# Fitting a helical minibinder to a Bacillales monooxygenase

The target was an antibiotic biosynthesis monooxygenase from Bacillales, possibly a single domain of it. The site spanned a helical surface, a loop and the neighbouring strands. All structures and binding effects described here were predicted by computer, and none was measured in the laboratory.

Target sequence: MHIIHAHIHVKEEKRDAFLEEVKPLITGSQAEEGNITYRLYEDTEAPNQFVMLEEWVDQKAIDIHNETEHFKNFGKKAKDYFKQAPEVKVFAVTEQ

Starting binder, 66 residues: GSMTVEDVERILEEFRRRVREAMRRVEETGSEEAIREAQRLTQAWYPLFYELQALIDILEEEERQQ

Predicted starting complex, target first:
Amino acid sequence: MHIIHAHIHVKEEKRDAFLEEVKPLITGSQAEEGNITYRLYEDTEAPNQFVMLEEWVDQKAIDIHNETEHFKNFGKKAKDYFKQAPEVKVFAVTEQ
Amino acid sequence: GSMTVEDVERILEEFRRRVREAMRRVEETGSEEAIREAQRLTQAWYPLFYELQALIDILEEEERQQ
Repeated sequence: MHIIHAHIHVKEEKRDAFLEEVKPLITGSQAEEGNITYRLYEDTEAPNQFVMLEEWVDQKAIDIHNETEHFKNFGKKAKDYFKQAPEVKVFAVTEQ
Repeated sequence: GSMTVEDVERILEEFRRRVREAMRRVEETGSEEAIREAQRLTQAWYPLFYELQALIDILEEEERQQ
């Protein structure tokens, strides 16, 4: 199993647009065969700081995800919303 | 010459291939060195992806206006 934490910082004035545009990404990602979890969380103490918590069955599932239209379409507009480059970590784990 | 959508997509695919190879080494060895390299490449991949996808969007829009 692979876990991804994508830390996303959104411009205050772009919050509503980001939350609308991220919906097709979330829905599309959750429909992928190799997806276990794909959910957006917001820091309760830091507005507009999000983490996308992602769980994938393996690296092949992540490779497929990275080539999907829902991921690419979001990527084309992401700079308009982001305050800074996302900070992403990937963990290869065995669930106990 | 000027950069095309195809040129940008080729750069993205090459970097994605490097990430895949790094993760394969993690699966094969489990070594701390392989894990650190995979983390380093993954952390570089996503900012690059967003920059280059934004560039693709610009190039496609310019082409549509020709």

The binder's first helix faced target Q59, D63 and E67. Its second lay along target F71 through K79 and reached the loop and strand from F82 to V90. Each candidate was built on the best design so far, and every swap below is in the binder.

## Along the target's helices and loop

The first candidate carried R20M/Y46W. Binder R20 had rested on target D63, and Y46 on target F71 and V88. Predicted binding was greatly reduced, and no reliable pose emerged. Losing a positive charge beside D63 or forcing in a larger ring could each have been responsible.

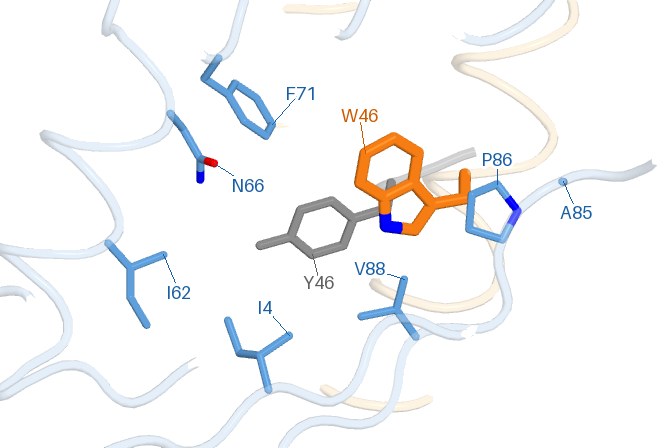
Y46W near target F71 and V88, with the old side chain gray, the new one orange and target residues blue. Only one of the repeated predictions is pictured each time, with dashes for its possible hydrogen bonds; the text goes by what most predictions agree on, which may be fewer bonds.

Next came R16N/Y50F. Binder R16 had formed a salt bridge with target E67, while Y50 lay against target F74, G75, A78, F82 and P86. The pair was expected to help, and it became the best design so far. N16 had no stable partner, but F50 kept the same neighbours except F74. Binder Q43 gained hydrogen bonds to the backbone of target P86 and V88, although Y46 left target F71. Dropping the hydroxyl plausibly suited this nonpolar pocket, but neither swap was tested alone.

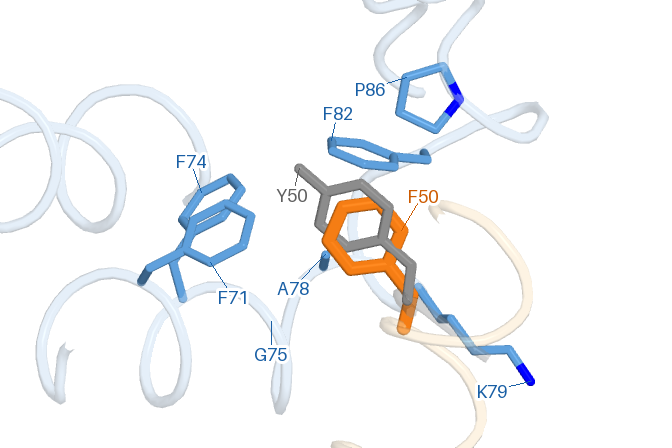
Y50F among target F74, G75, A78, F82 and P86.

F50I/E51R changed that same ring along with its neighbour, a glutamate salt-bridged to target K79. Predicted binding fell sharply, and the binder could not be placed with confidence. A branched isoleucine may have filled the pocket poorly, and arginine would have set a positive charge against the lysine.

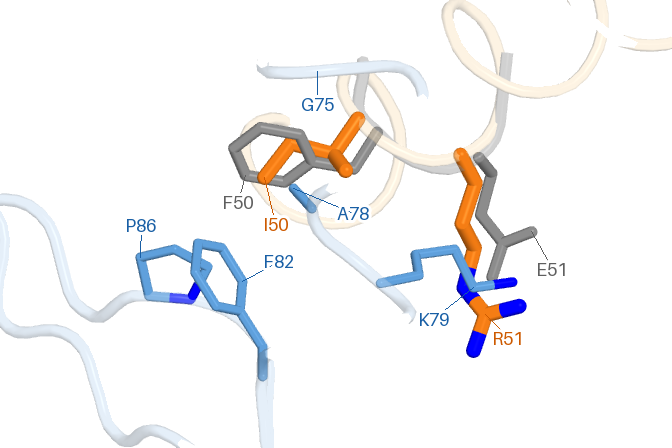
F50I/E51R overlaid on the earlier design's pose, with target A78, K79, F82 and P86.

In E13R/A54P, the outgoing glutamate had sat near the like charge of target E67, and the alanine had grazed target G75, K76 and K79. This candidate was expected to hurt. R13 only brushed E67 and P54 met K76. Some contacts appeared elsewhere, but binder Q43 lost its bond to target P86. Proline cannot donate a backbone hydrogen bond, so a disturbed second helix was a likely cause.

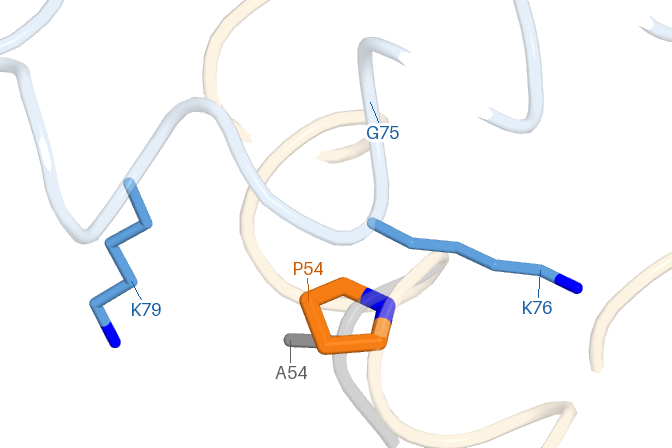
A54P beside target G75, K76 and K79.

E27L/W45F replaced a glutamate at the fringe of target Q59 and a tryptophan lying on target N66 and F71. The result was a large loss of predicted binding, with no dependable pose. Phenylalanine may have been too small to cover that surface, though this pair alone could not assign blame.

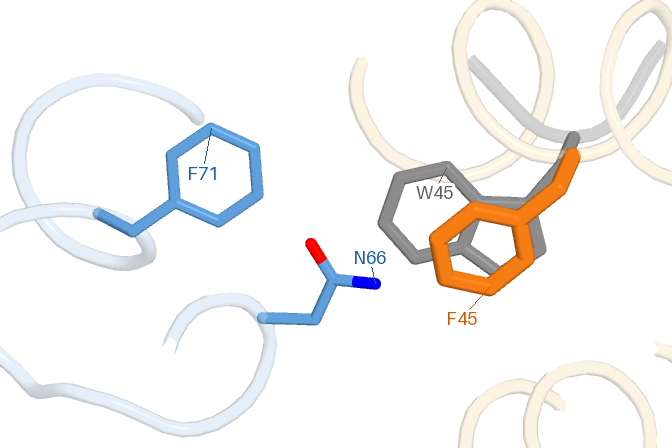
W45F next to target N66 and F71.

The following candidate was F49Y/D57Q. Binder F49 had leaned on target F71 and K72, and D57 on target K76. Predicted binding was reduced. Y49 kept only F71, Q57 stayed on K76, and binder Q43 lost its contacts with target P86 and E87. The added hydroxyl may have fitted badly, or the acid may have been missed among the target's lysines.

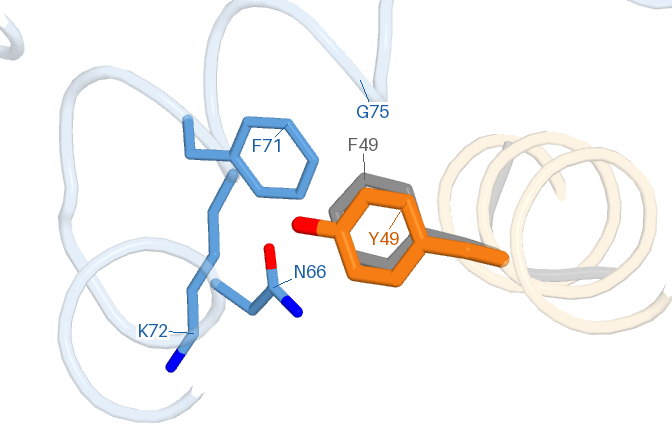
F49Y with target N66, F71, K72 and G75.

## The strands and the middle of the interface

E27L returned in E27L/P47N. Binder E27 had scarcely reached target Q59, and P47 had only skimmed target A85. Predicted binding was improved, and both swaps were carried forward. L27 settled on target A92, while N47 remained peripheral. Along the first helix, binder E9 formed a salt bridge with target K72, and N16 and R20 made polar contacts with target D63. Leucine probably suited the nonpolar strand surface, and removing a proline may have steadied the second helix. The result also made W45F the likelier culprit in the earlier pairing.

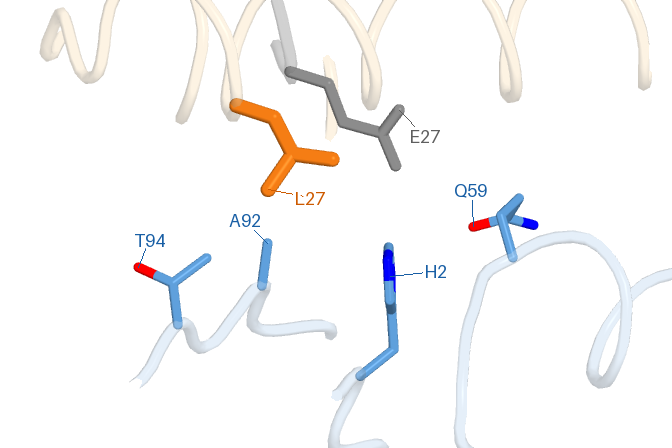
E27L near target H2, Q59, A92 and T94.

T42S/F49Y altered a threonine on target V90 and the phenylalanine now touching target F71 and G75. Together they were expected to hurt. S42 still reached V90, but Y49 again held only F71. Binder M23 slipped off target V90, and Y46 lost target N66 and F71. Both candidates with Y49 had fared worse, suggesting that a hydroxyl was unwelcome there, although each had included another swap.

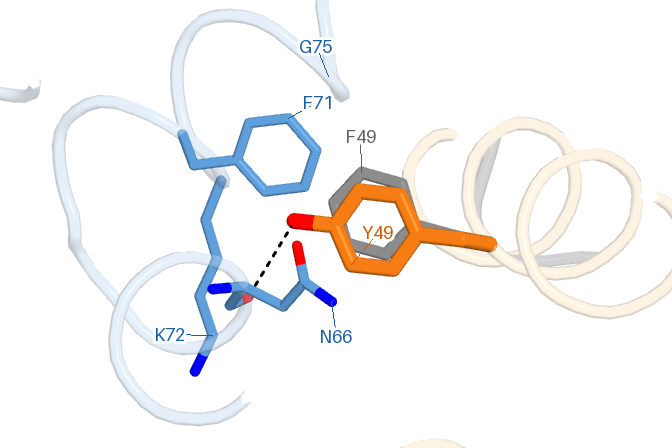
F49Y against target F71, K72 and G75.

Q53M was a single swap, at a glutamine resting on target G75 and K76. It improved predicted binding and joined the best design so far. M53 kept those neighbours and added target K72, while binder E51 regained its packing on target K79. Lysines have long hydrocarbon stems, and a flexible, nonpolar methionine probably lay across them better than an amide did.

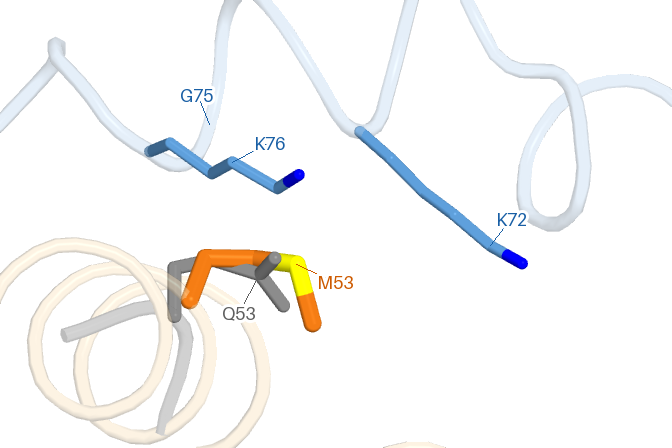
Q53M alongside target K72, G75 and K76.

M23L/E51W took out a methionine covering target V90 and A92, together with the glutamate paired with target K79. Predicted binding dropped steeply and left no trustworthy pose. Tryptophan could not replace the salt bridge, and leucine may have lacked methionine's reach.

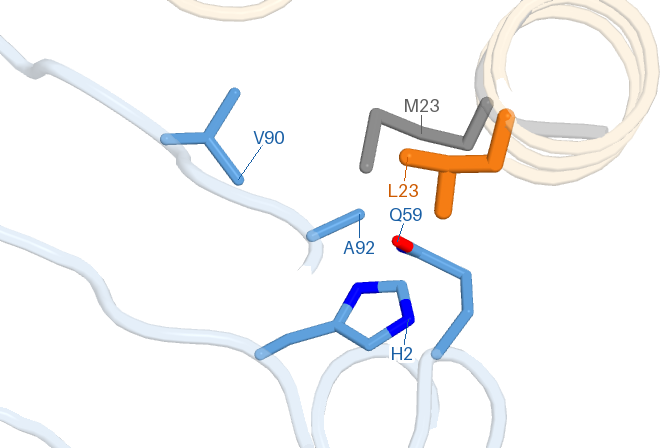
M23L overlaid on the earlier design's pose, with target H2, Q59, V90 and A92.

Then came Q39D/A54L. Binder Q39 had hydrogen-bonded to the backbone of target V88 and V90 and lain against K89, while A54 made only glancing contact with the target helix. The pair was expected to hurt badly. D39 formed a salt bridge with K89 but gave up the backbone bonds, and L54 met target K79. A glutamine amide can both donate and accept hydrogen bonds along a strand edge, and an exposed salt bridge was probably a poor exchange. The bulkier leucine may also have contributed.

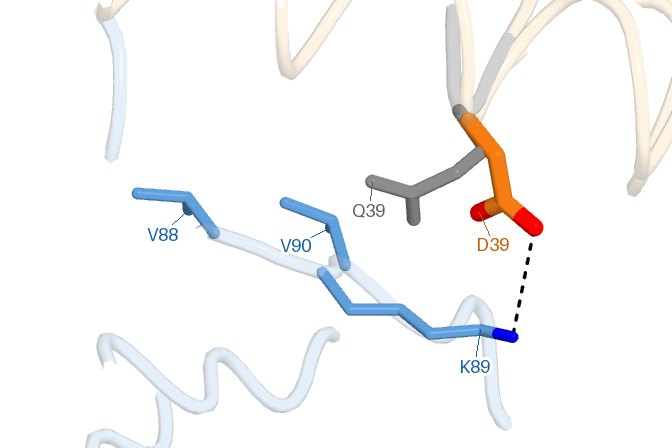
Q39D beside target V88, K89 and V90.

## The lysine-rich helix and its surroundings

E9W/V19M changed the glutamate bridged to target K72 and a valine just within reach of target Q59. Predicted binding was much reduced. W9 lay on K72 without pairing with its charge, M19 merely grazed target Q59 and N66, and binder N16 lost its bond to target D63. The larger side chains apparently offered too little to make up for the polar contacts.

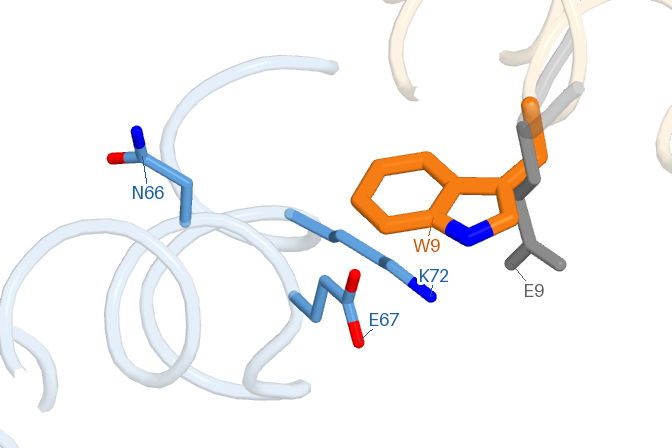
E9W near target N66, E67 and K72.

F49K/F50L replaced adjacent rings, the first on target F71, K72 and G75 and the second in the pocket by target A78, F82 and P86. Here predicted binding suffered heavily, and no convincing pose was found. Lysine would have brought a positive charge to a largely nonpolar patch beside K72. Leucine, like isoleucine before it, may have been a poor substitute for a flat ring.

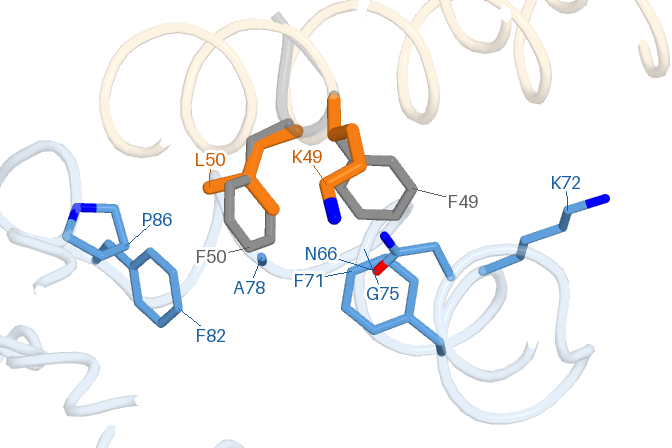
F49K/F50L with target F71, K72, G75, A78, F82 and P86.

E51Q/M53Q neutralized the partner of target K79 and reverted the methionine spanning target K72, G75 and K76. The combination was expected to hurt. Q51 made no lasting contact, and Q53 no longer reached K72. Binder D57 moved from target K76 to a salt bridge with K79, which apparently did not compensate. The loss agreed with the earlier gain from Q53M alone.

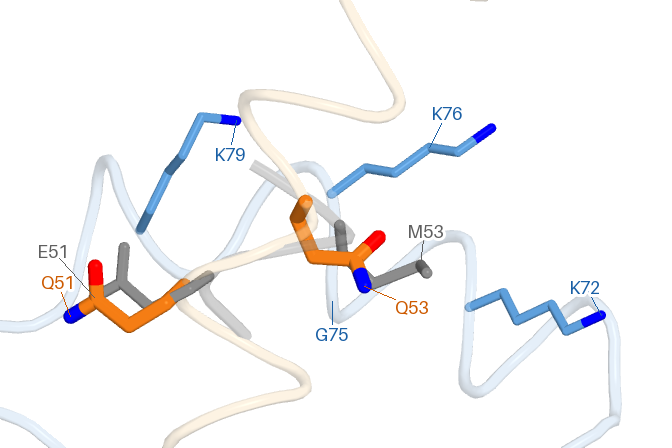
E51Q/M53Q along target K72, G75, K76 and K79.

## Around the strands and the acidic patch

In M23D/W45Y, the methionine had covered target V90 and A92, and the tryptophan target N66 and F71. Predicted binding was reduced. D23 turned to target H2 and Q59, hydrogen-bonding to the histidine, while Y45 retained only N66. Binder L27 also lost target A92, and F49 lost target G75. The new polar bond seemed not to repay the lost nonpolar packing.

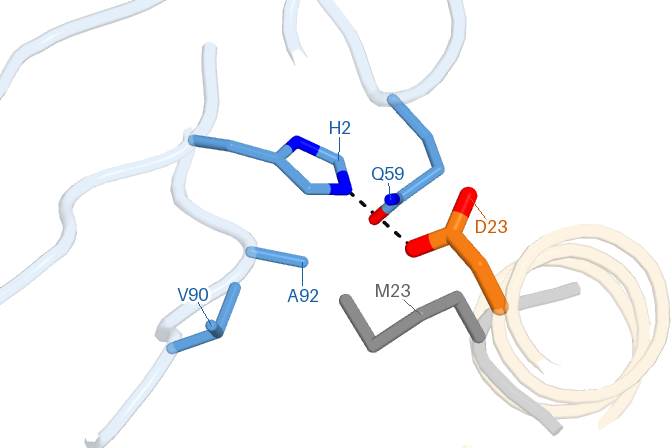
M23D among target H2, Q59, V90 and A92.

E13R/R17A revisited the glutamate near target E67 and shortened an arginine with no regular target partner. This pair was expected to help, and it became the best design so far. R13 formed a salt bridge with E67, while A17 stayed out of contact. Binder L27 also gained target H2. Turning repulsion into attraction was the likely benefit, and removing R17, a helical turn away, may have eased crowding of positive charges. The earlier E13R candidate had carried P54 and had never formed this bridge.

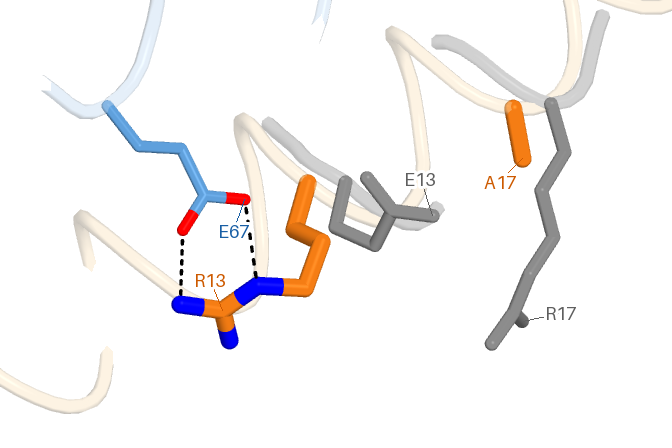
E13R/R17A with target E67.

R10Q/Q39N swapped another arginine without a steady partner and shortened the glutamine bonded to the backbone of target V88 and V90. Predicted binding was essentially unchanged, so neither swap was kept. Q10 found no partner either, and N39 held only the bond to V90. The shorter amide seemed to preserve enough backbone bonding, which aspartate had not.

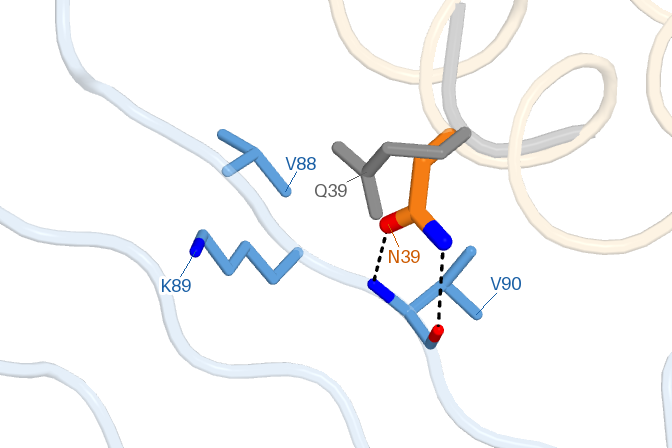
Q39N beside target V88, K89 and V90.

## What the site favored

The best design overall carried E13R/R16N/R17A/E27L/P47N/Y50F/Q53M. Its predicted binding was far better than the start's, and its interface was modelled with confidence.

Final binder: GSMTVEDVERILREFNARVREAMRRVLETGSEEAIREAQRLTQAWYNLFFELMALIDILEEEERQQ

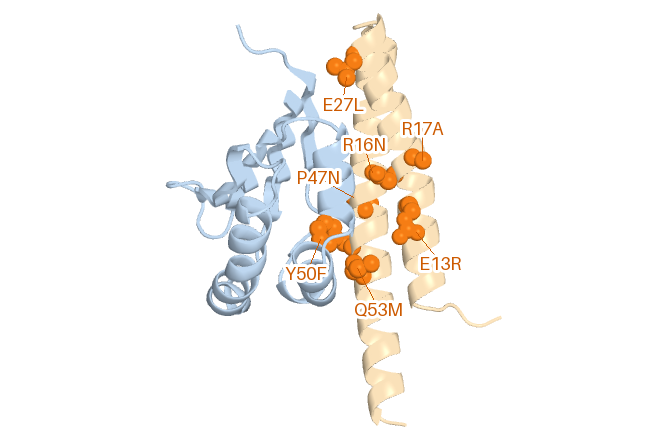
The final complex, with the target pale blue, the binder pale orange and side chains that differ from the start as orange spheres.

The predictions favored an aromatic centre on the binder's second helix: W45 over target N66 and F71, Y46 on target V88, F49 on target F71 through G75, and F50 in the pocket by target A78, F82 and P86. Beside it, methionine at binder 53 suited the stems of target K72 and K76, the clearest single-swap result. At the target's strands, they favored nonpolar M23 and L27 near target V90 and A92, with amides at binder 39 and 43 bonding to the backbone.

Around the rim, the predictions favored complementary charges. Binder E9, E51, D57 and E60 faced target K72, K79, K77 and K76 respectively, while binder R13 and R20 met target E67 and D63, supported by hydrogen bonds from N16. Most of the evidence on what to avoid came from paired swaps and is less certain. It argued against smaller rings at binder 45, tyrosine or lysine at 49, aliphatic side chains at 50, proline or bulk at 54, acids at 23 or 39, and giving up the glutamates at 9 or 51.